Side-chain swaps in a nanobody against an Imm8 family immunity protein

The target was an Imm8 family immunity protein from Achromobacter. Its site combined strands bearing aromatic and acidic side chains with a helix and several loops.

Target sequence: MKVLALKYLGFGNESLNSFAPDHPKNFCLWLDLSIGFLDEDDGDFFQVGICTPTWLAHQVSIRQVVVPRNLLIVEEFCFDVIKKKIEEIIMQSARDSGAESMAALSRYFSWEFDI

Starting nanobody: QVQLQESGGGLVQPGGSLRLSCAASGSISGIYQMGWYRQAPGKQREQVATIERDGSTSYADSVKGRFTISRDNAKNTVYLQMNSLKPEDTAVYYCNAKLEIDPFRRRSSWGQGTQVTVSS

Backbone model:
């Protein structure tokens, strides 16, 4: 039985385990993901933005309308909570085929092959 | 659209050197990071080196001290200087550019890859 797995979780040039934003209640950070089947070495690359309502409200005040894609909204930065949610989304996105699984993930994460 | 053109791969003996180049063209104004990734047969694609808009760099532990990423802004080109090459460095090397469409949307662009083979 095939299981989707998080193969890689990165954040620019920063260490994932020690990073915290300067303002944990007012930020937008983009994470890099590699996701593939557990029994395979290959995975596809995705990105997801993590932001707070305060940050979004400021963006709306500047731009009047925003059309965000692939954001997870959190009240405050907590790496373990964010990672757990990402893993839950991955688990619920598994389908019978790789193509269907990547399409399901693309509903949440910006997929490298999304045109 | 951003297009990435890699060059500089090839066959080299252990201990040798290669320099990879990646030229970016098209709608390049949103690029905030460029870098090199590699994928060996049967392995995951892994980050090798990245360079940010402000010039800061990051390297995988396995290549620190041997590889150097650099950028020529006038040519929109990044380079990977690879020294003291080992058989473990054998892989297809991919150029990557990360783009900010706006503060809420990001995309990646990938080159087609260039083969680096290190063997005696």
């Amino acid at each position: 039985m095939k299981v989707l797995a998080l193969k890689y979780l990165g954040f620019g040039n920063e260490s994932l385990n020690s990073f915290a934003p300067d303002h944990p209640k007012n930020f937008c950070l983009w994470l890099d993901l590699s996701i593939g089947f557990l029994d395979e070495d290959d995975g596809d690359f995705f990105q997801v933005g993590i932001c707070t309502p305060t940050w979004l409200a400021h963006q709306v005040s500047i731009r009047q309308v925003v059309v965000p894609r692939n954001l997870l909204i959190v009240e405050e930065f907590c790496f373990d909570v964010i990672k757990k949610k990402i893993e839950e989304i991955i688990m619920q996105s598994a389908r019978d085929s790789g193509a269907e699984s990547m399409a399901a993930l693309s509903r949440y994460f910006s997929w490298e092959f999304d045109i | 659209q951003v297009q990435l053109q890699e060059s500089g791969g090839g066959l080299v003996q252990p201990g040798g050197s290669l320099r990879l180049s990646c030229a970016a063209s098209g709608s390049i104004s949103g690029i905030y990071q460029m870098g090199w990734y590699r994928q060996a047969p049967g392995k995951q694609r892994e980050q090798v080196a990245t360079i940010e808009r402000d010039g800061s760099t990051s390297y995988a532990d396995s290549v620190k001290g041997r590889f150097t990423i650099s950028r020529d802004n006038a040519k929109n080109t990044v380079y990977l200087q690879m020294n003291s090459l080992k058989p473990e460095d054998t892989a297809v090397y991919y150029c990557n550019a990360k783009l900010e469409i706006d503060p809420f949307r990001r995309r990646s662009s990938w080159g087609q890859g260039t083969q680096v083979t290190v063997s005696s």

Numbering runs sequentially along each chain, not by an antibody scheme. Every swap was made in the nanobody, on the best design so far, called the parent sequence. All structures and binding effects came from computation rather than measurement.

Trial 1 changed arginine 106 to glutamine in CDR3, the third binding loop. The arginine lay against target Trp30, and its backbone hydrogen-bonded to target Ser110. Applied to the parent sequence, the swap was predicted to disfavor binding. No reliable pose emerged, though glutamine may have covered the tryptophan ring less well.

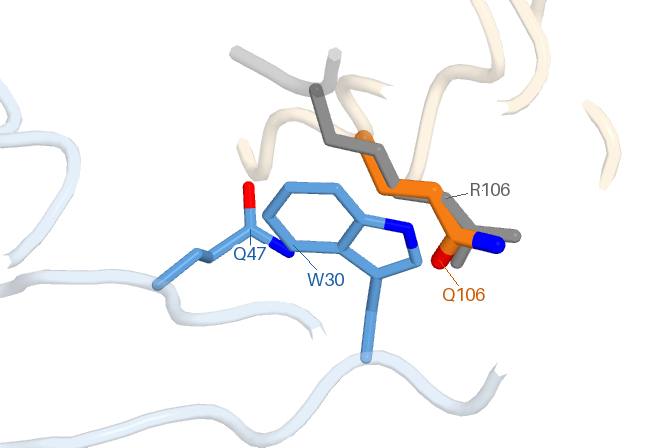
Arginine 106 to glutamine near Trp30 and Gln47, with the old side chain gray, the new one orange and target residues blue. Dashes in these pictures mark polar contacts in a single prediction; the description keeps to bonds found in a majority of the models.

Trial 2 changed threonine 50 to isoleucine in CDR2 and arginine 106 to histidine. Thr50 had hydrogen-bonded to target Asn13, while Arg106 rested on target Trp30. The model estimated that the pair boosted binding, and both were carried forward. Ile50 only grazed the target, but His106 preserved the arginine's contacts and added a hydrogen bond to Trp30. A polar ring plausibly suited that tryptophan, although neither swap was tested alone.

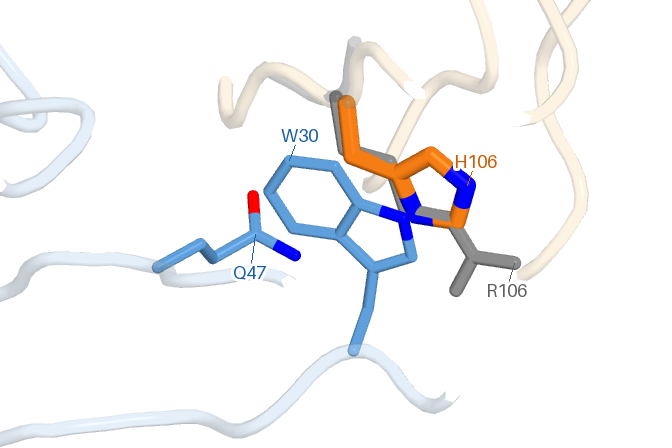
Arginine 106 to histidine, beside target Trp30 and Gln47.

Trial 3 changed lysine 98 to asparagine and proline 103 to tyrosine, both in CDR3. The lysine formed a salt bridge with target Asp32, and the proline touched target Trp55 and Arg63. Predicted engagement fell far below that of the parent sequence. The nanobody could not be placed confidently, perhaps through loss of charge pairing or loop stiffness.

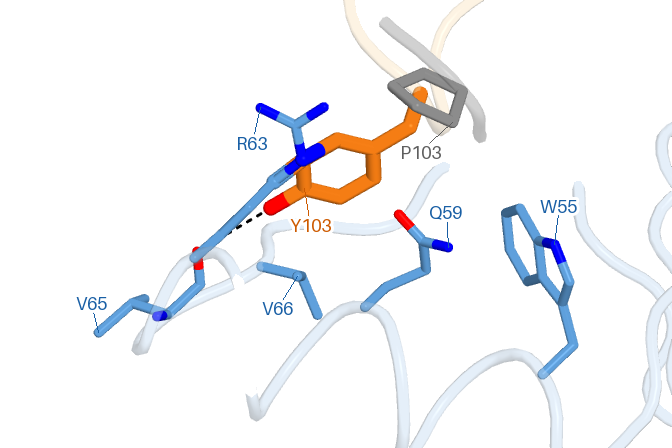
Proline 103 to tyrosine, near target Trp55, Gln59 and Arg63.

Trial 4 changed tyrosine 32 to arginine in CDR1 and lysine 98 to leucine. The tyrosine brushed target Gln47, and the lysine paired with target Asp32. Together the swaps were predicted to disfavor binding strongly. There was no dependable pose, but leucine could not have replaced the salt bridge.

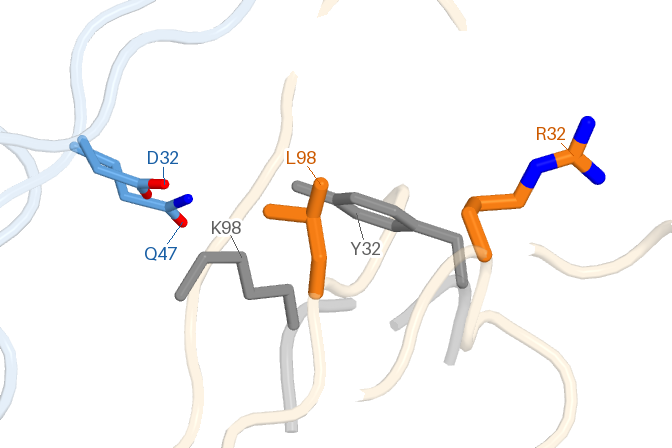
Lysine 98 to leucine and tyrosine 32 to arginine, near target Asp32 and Gln47.

Trial 5 changed serine 108 to arginine in CDR3, where the serine's backbone hydrogen-bonded to target Gln47. The model estimated a large boost in binding, and the swap was kept. Arg108 formed a salt bridge with target Asp32 and lay against target Phe45 and Glu112. Its reach and positive charge probably suited this acidic, aromatic patch.

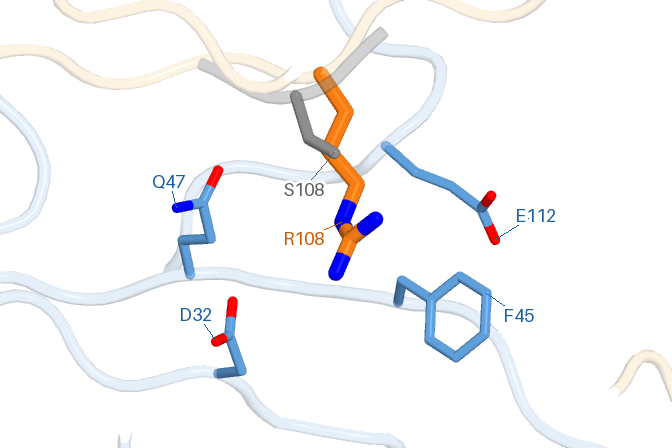
Serine 108 to arginine, among target Asp32, Phe45, Gln47 and Glu112.

Trial 6 changed phenylalanine 104 to leucine in CDR3. The ring had nestled among target Trp55, Leu56, Gln59, Arg63, Val66 and Pro68. Computed engagement was reduced. Leucine retained only Trp55, Val66 and Pro68, suggesting that it gave up packing without compensation.

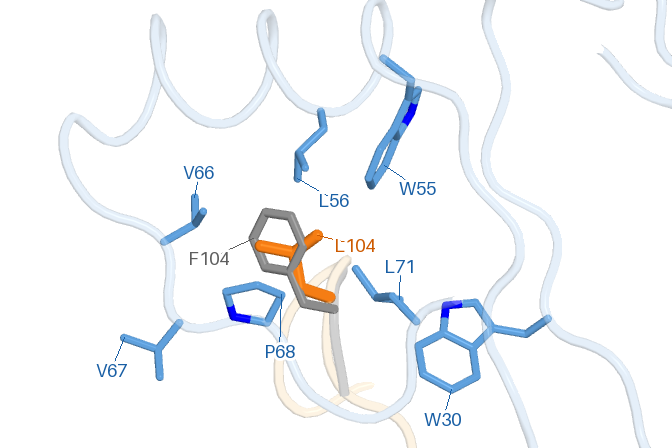
Phenylalanine 104 to leucine, near target Trp55, Val66 and Pro68.

Trial 7 changed tyrosine 32 to histidine, isoleucine 50 to leucine and proline 103 to phenylalanine. On the target, the tyrosine hydrogen-bonded to Gln47, the isoleucine grazed Asn13, and the proline contacted Trp30, Trp55 and Arg63. The combination was predicted to disfavor binding heavily. No convincing pose remained, possibly because replacing proline reshaped the loop.

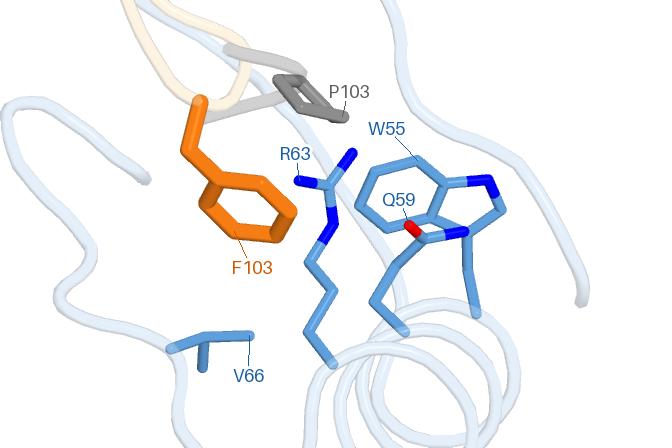
Proline 103 to phenylalanine, near target Trp55 and Arg63.

Trial 8 changed serine 58 to asparagine in CDR2, with phenylalanine 104 to leucine and arginine 105 to histidine in CDR3. The serine hydrogen-bonded to target Asn13, the phenylalanine occupied the target's Trp55 patch, and the arginine lay along target Arg69. The model estimated diminished binding. Asn58 and His105 maintained their predecessors' contacts, and Leu104 lost target Arg63 but gained a backbone bond to Arg69, leaving no clear explanation.

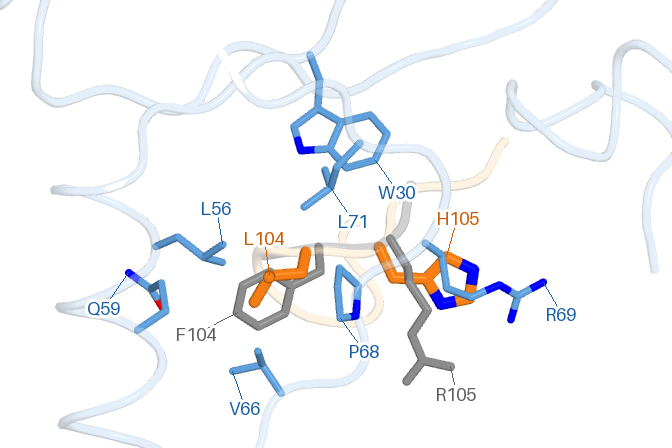
Phenylalanine 104 to leucine and arginine 105 to histidine, near target Pro68 and Arg69.

Trial 9 changed only arginine 105 to histidine, at the contact with target Arg69. Predicted engagement dropped below that of the parent sequence. His105 added a hydrogen bond to Arg69, while nanobody Arg107 lost one to target Ser110. These contacts did not readily explain the decline.

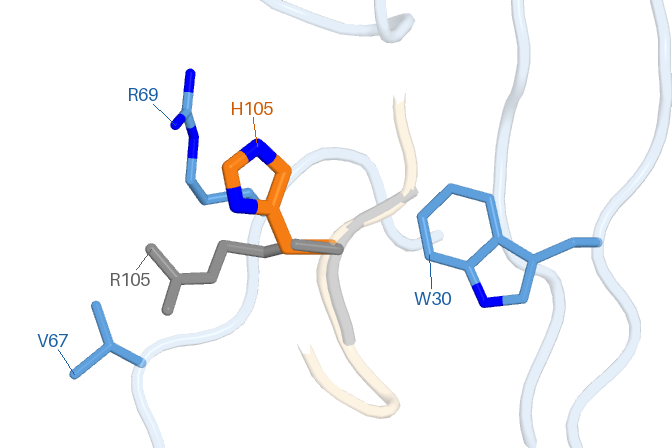
Arginine 105 to histidine, near target Trp30, Val67 and Arg69.

Trial 10 changed lysine 98 to tyrosine, phenylalanine 104 to valine and histidine 106 to tryptophan. Their target partners had included Asp32, Trp55 and Trp30, respectively. The set was predicted to disfavor binding strongly. Without a trustworthy pose, the lost charge and altered bulk were both plausible causes.

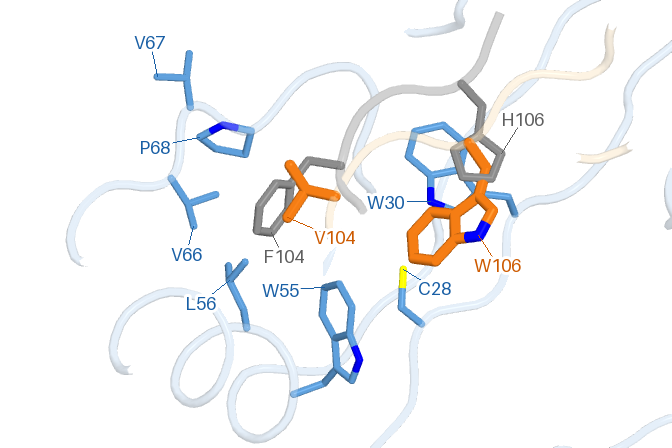
Phenylalanine 104 to valine and histidine 106 to tryptophan, near target Trp30 and Trp55.

Trial 11 changed serine 58 to asparagine, phenylalanine 104 to leucine and arginine 107 to glycine. The first two met the target's Asn13 and Trp55 patch, while Arg107 hydrogen-bonded to target Ser110 near the like-charged Arg69. The model estimated greatly diminished binding. Gly107 scarcely reached the target, Leu104 packed less widely, and nanobody Pro103 lost its backbone bond to target Trp30. Those losses apparently outweighed any relief of charge repulsion.

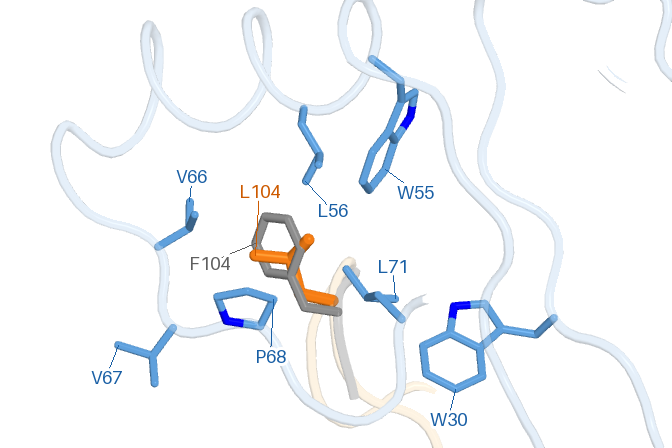
Phenylalanine 104 to leucine, beside target Trp30, Trp55 and Pro68.

Trial 12 changed serine 29 to alanine in CDR1, phenylalanine 104 to leucine and arginine 105 to histidine. The serine had no lasting target contact, and the others touched the target's Trp55 patch and Arg69. Modelled engagement was reduced. Ala29 also made no lasting contact, so the likelier causes were the other swaps, each unfavorable alone.

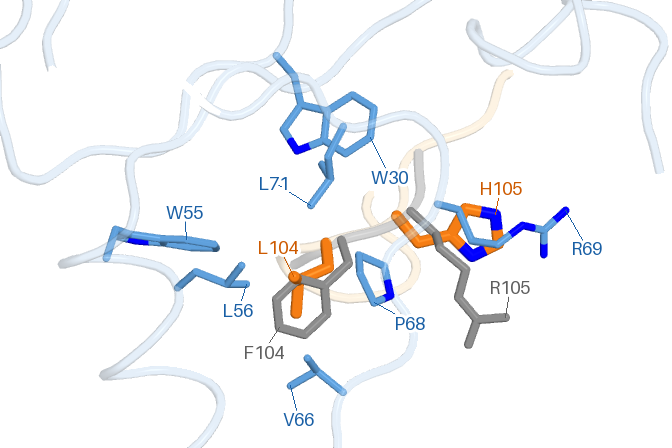
Phenylalanine 104 to leucine and arginine 105 to histidine, beside target Trp55 and Arg69.

Trial 13 changed serine 58 to asparagine, phenylalanine 104 to arginine and histidine 106 to aspartate, at contacts with target Asn13, Trp55 and Trp30, respectively. These swaps were predicted to disfavor binding severely. The pose was uncertain, but charges may have been costly against those largely nonpolar tryptophans.

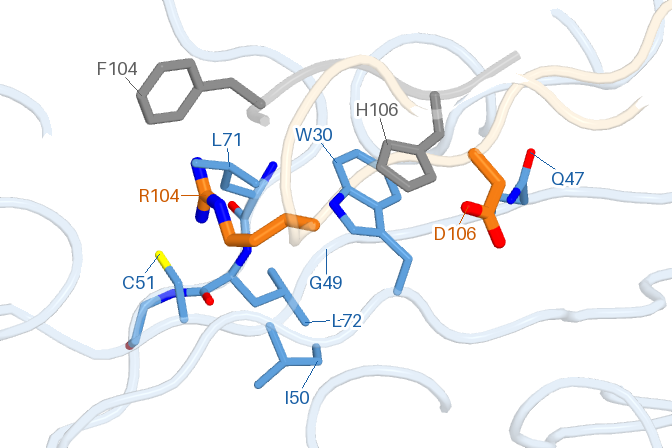
Phenylalanine 104 to arginine and histidine 106 to aspartate, overlaid on the parent sequence's pose near target Trp30, Gln47 and Leu71.

Trial 14 changed phenylalanine 104 to valine, arginine 107 to histidine and arginine 108 to serine. Their target partners had included Trp55, Ser110 and Asp32, respectively. The model estimated a steep loss of binding. Val104 packed less widely, and His107 and Ser108 made only glancing contact. Undoing the salt bridge gained in trial 5 probably contributed.

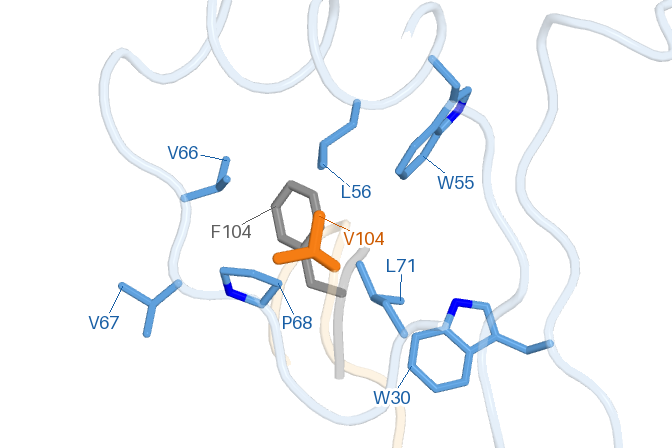
Phenylalanine 104 to valine, near target Trp55, Pro68 and Leu71.

Trial 15 changed phenylalanine 104 to methionine, arginine 105 to glutamine and histidine 106 to glutamine. This stretch had covered the target's Trp55 patch, Arg69 and Trp30. Predicted engagement was sharply reduced. As with glutamine 106 in trial 1, no reliable pose emerged, though all three swaps could have contributed.

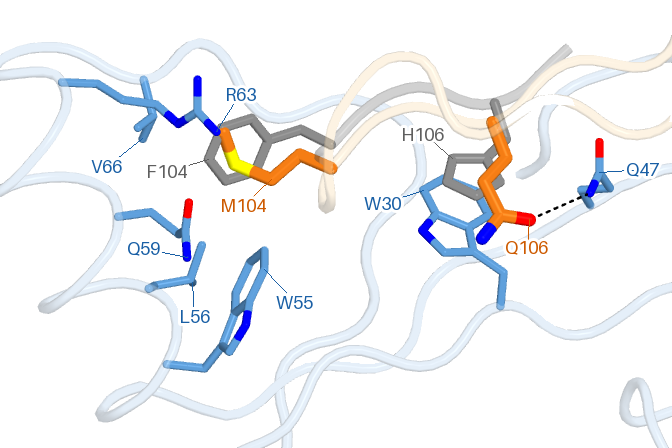
Phenylalanine 104 to methionine and histidine 106 to glutamine, near target Trp30 and Trp55.

Trial 16 changed serine 58 to leucine, phenylalanine 104 to glycine and arginine 105 to tyrosine. The old residues met the target's Asn13, Trp55 patch and Arg69, respectively. The combination was predicted to favor binding and became the parent sequence. Leu58 rested on Asn13, Gly104 made backbone-to-backbone hydrogen bonds with target Arg69 and Asn70, and Tyr105 lay against Arg69 and hydrogen-bonded to it. Glycine may have let the loop trade packing for backbone pairing, with tyrosine offering the arginine an uncharged face, but no swap was isolated.

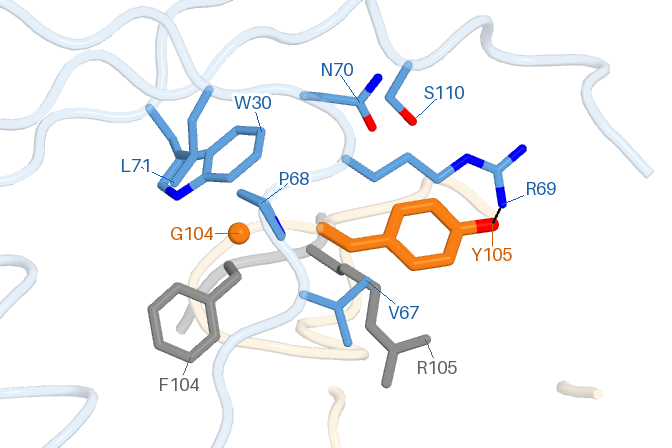
Phenylalanine 104 to glycine and arginine 105 to tyrosine, near target Arg69 and Asn70.

Trial 17 changed glycine 104 to threonine and tyrosine 105 to isoleucine. Both had hydrogen-bonded to target Arg69, and the glycine also to target Asn70. The model estimated diminished binding. Thr104 reached target Trp55, but the Asn70 bond and the tyrosine's bond disappeared, and nanobody Asp102 let go of target Val66 and Val67. The regained packing apparently did not repay those losses.

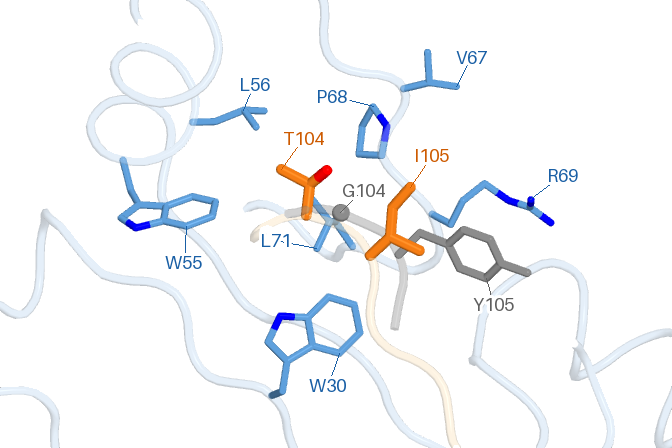
Glycine 104 to threonine and tyrosine 105 to isoleucine, near target Trp55, Pro68 and Arg69.

The best design came from trial 16 and carried Ile50, Leu58, Gly104, Tyr105, His106 and Arg108. It was predicted to bind far better than the starting nanobody, with a confidently modelled interface.

Final nanobody: QVQLQESGGGLVQPGGSLRLSCAASGSISGIYQMGWYRQAPGKQREQVAIIERDGSTLYADSVKGRFTISRDNAKNTVYLQMNSLKPEDTAVYYCNAKLEIDPGYHRRSWGQGTQVTVSS

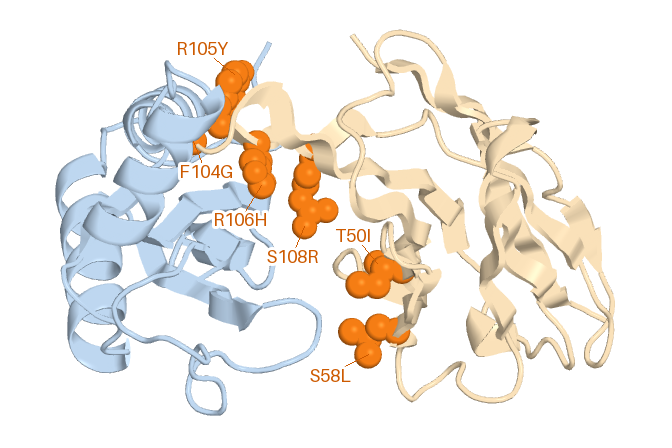
The final complex, with the target pale blue, the nanobody pale orange and side chains differing from the start as orange spheres.

Overall, the predictions favored an interface carried by CDR3. Its positive Lys98 and Arg108 paired with target Asp32, and Arg108 was the only improvement shown by a lone swap. Nanobody Pro103 and the polar ring of His106 met target Trp30, while Gly104 and aromatic Tyr105, introduced alongside Leu58, fitted the target's Arg69 loop. Framework Tyr37, Arg45 and Trp110 covered target Phe45 but were never varied. The predictions disfavored leucine at 104, histidine at 105 and glutamine at 106, along with every combination that removed the nanobody's Lys98, Pro103, Arg107 or Arg108.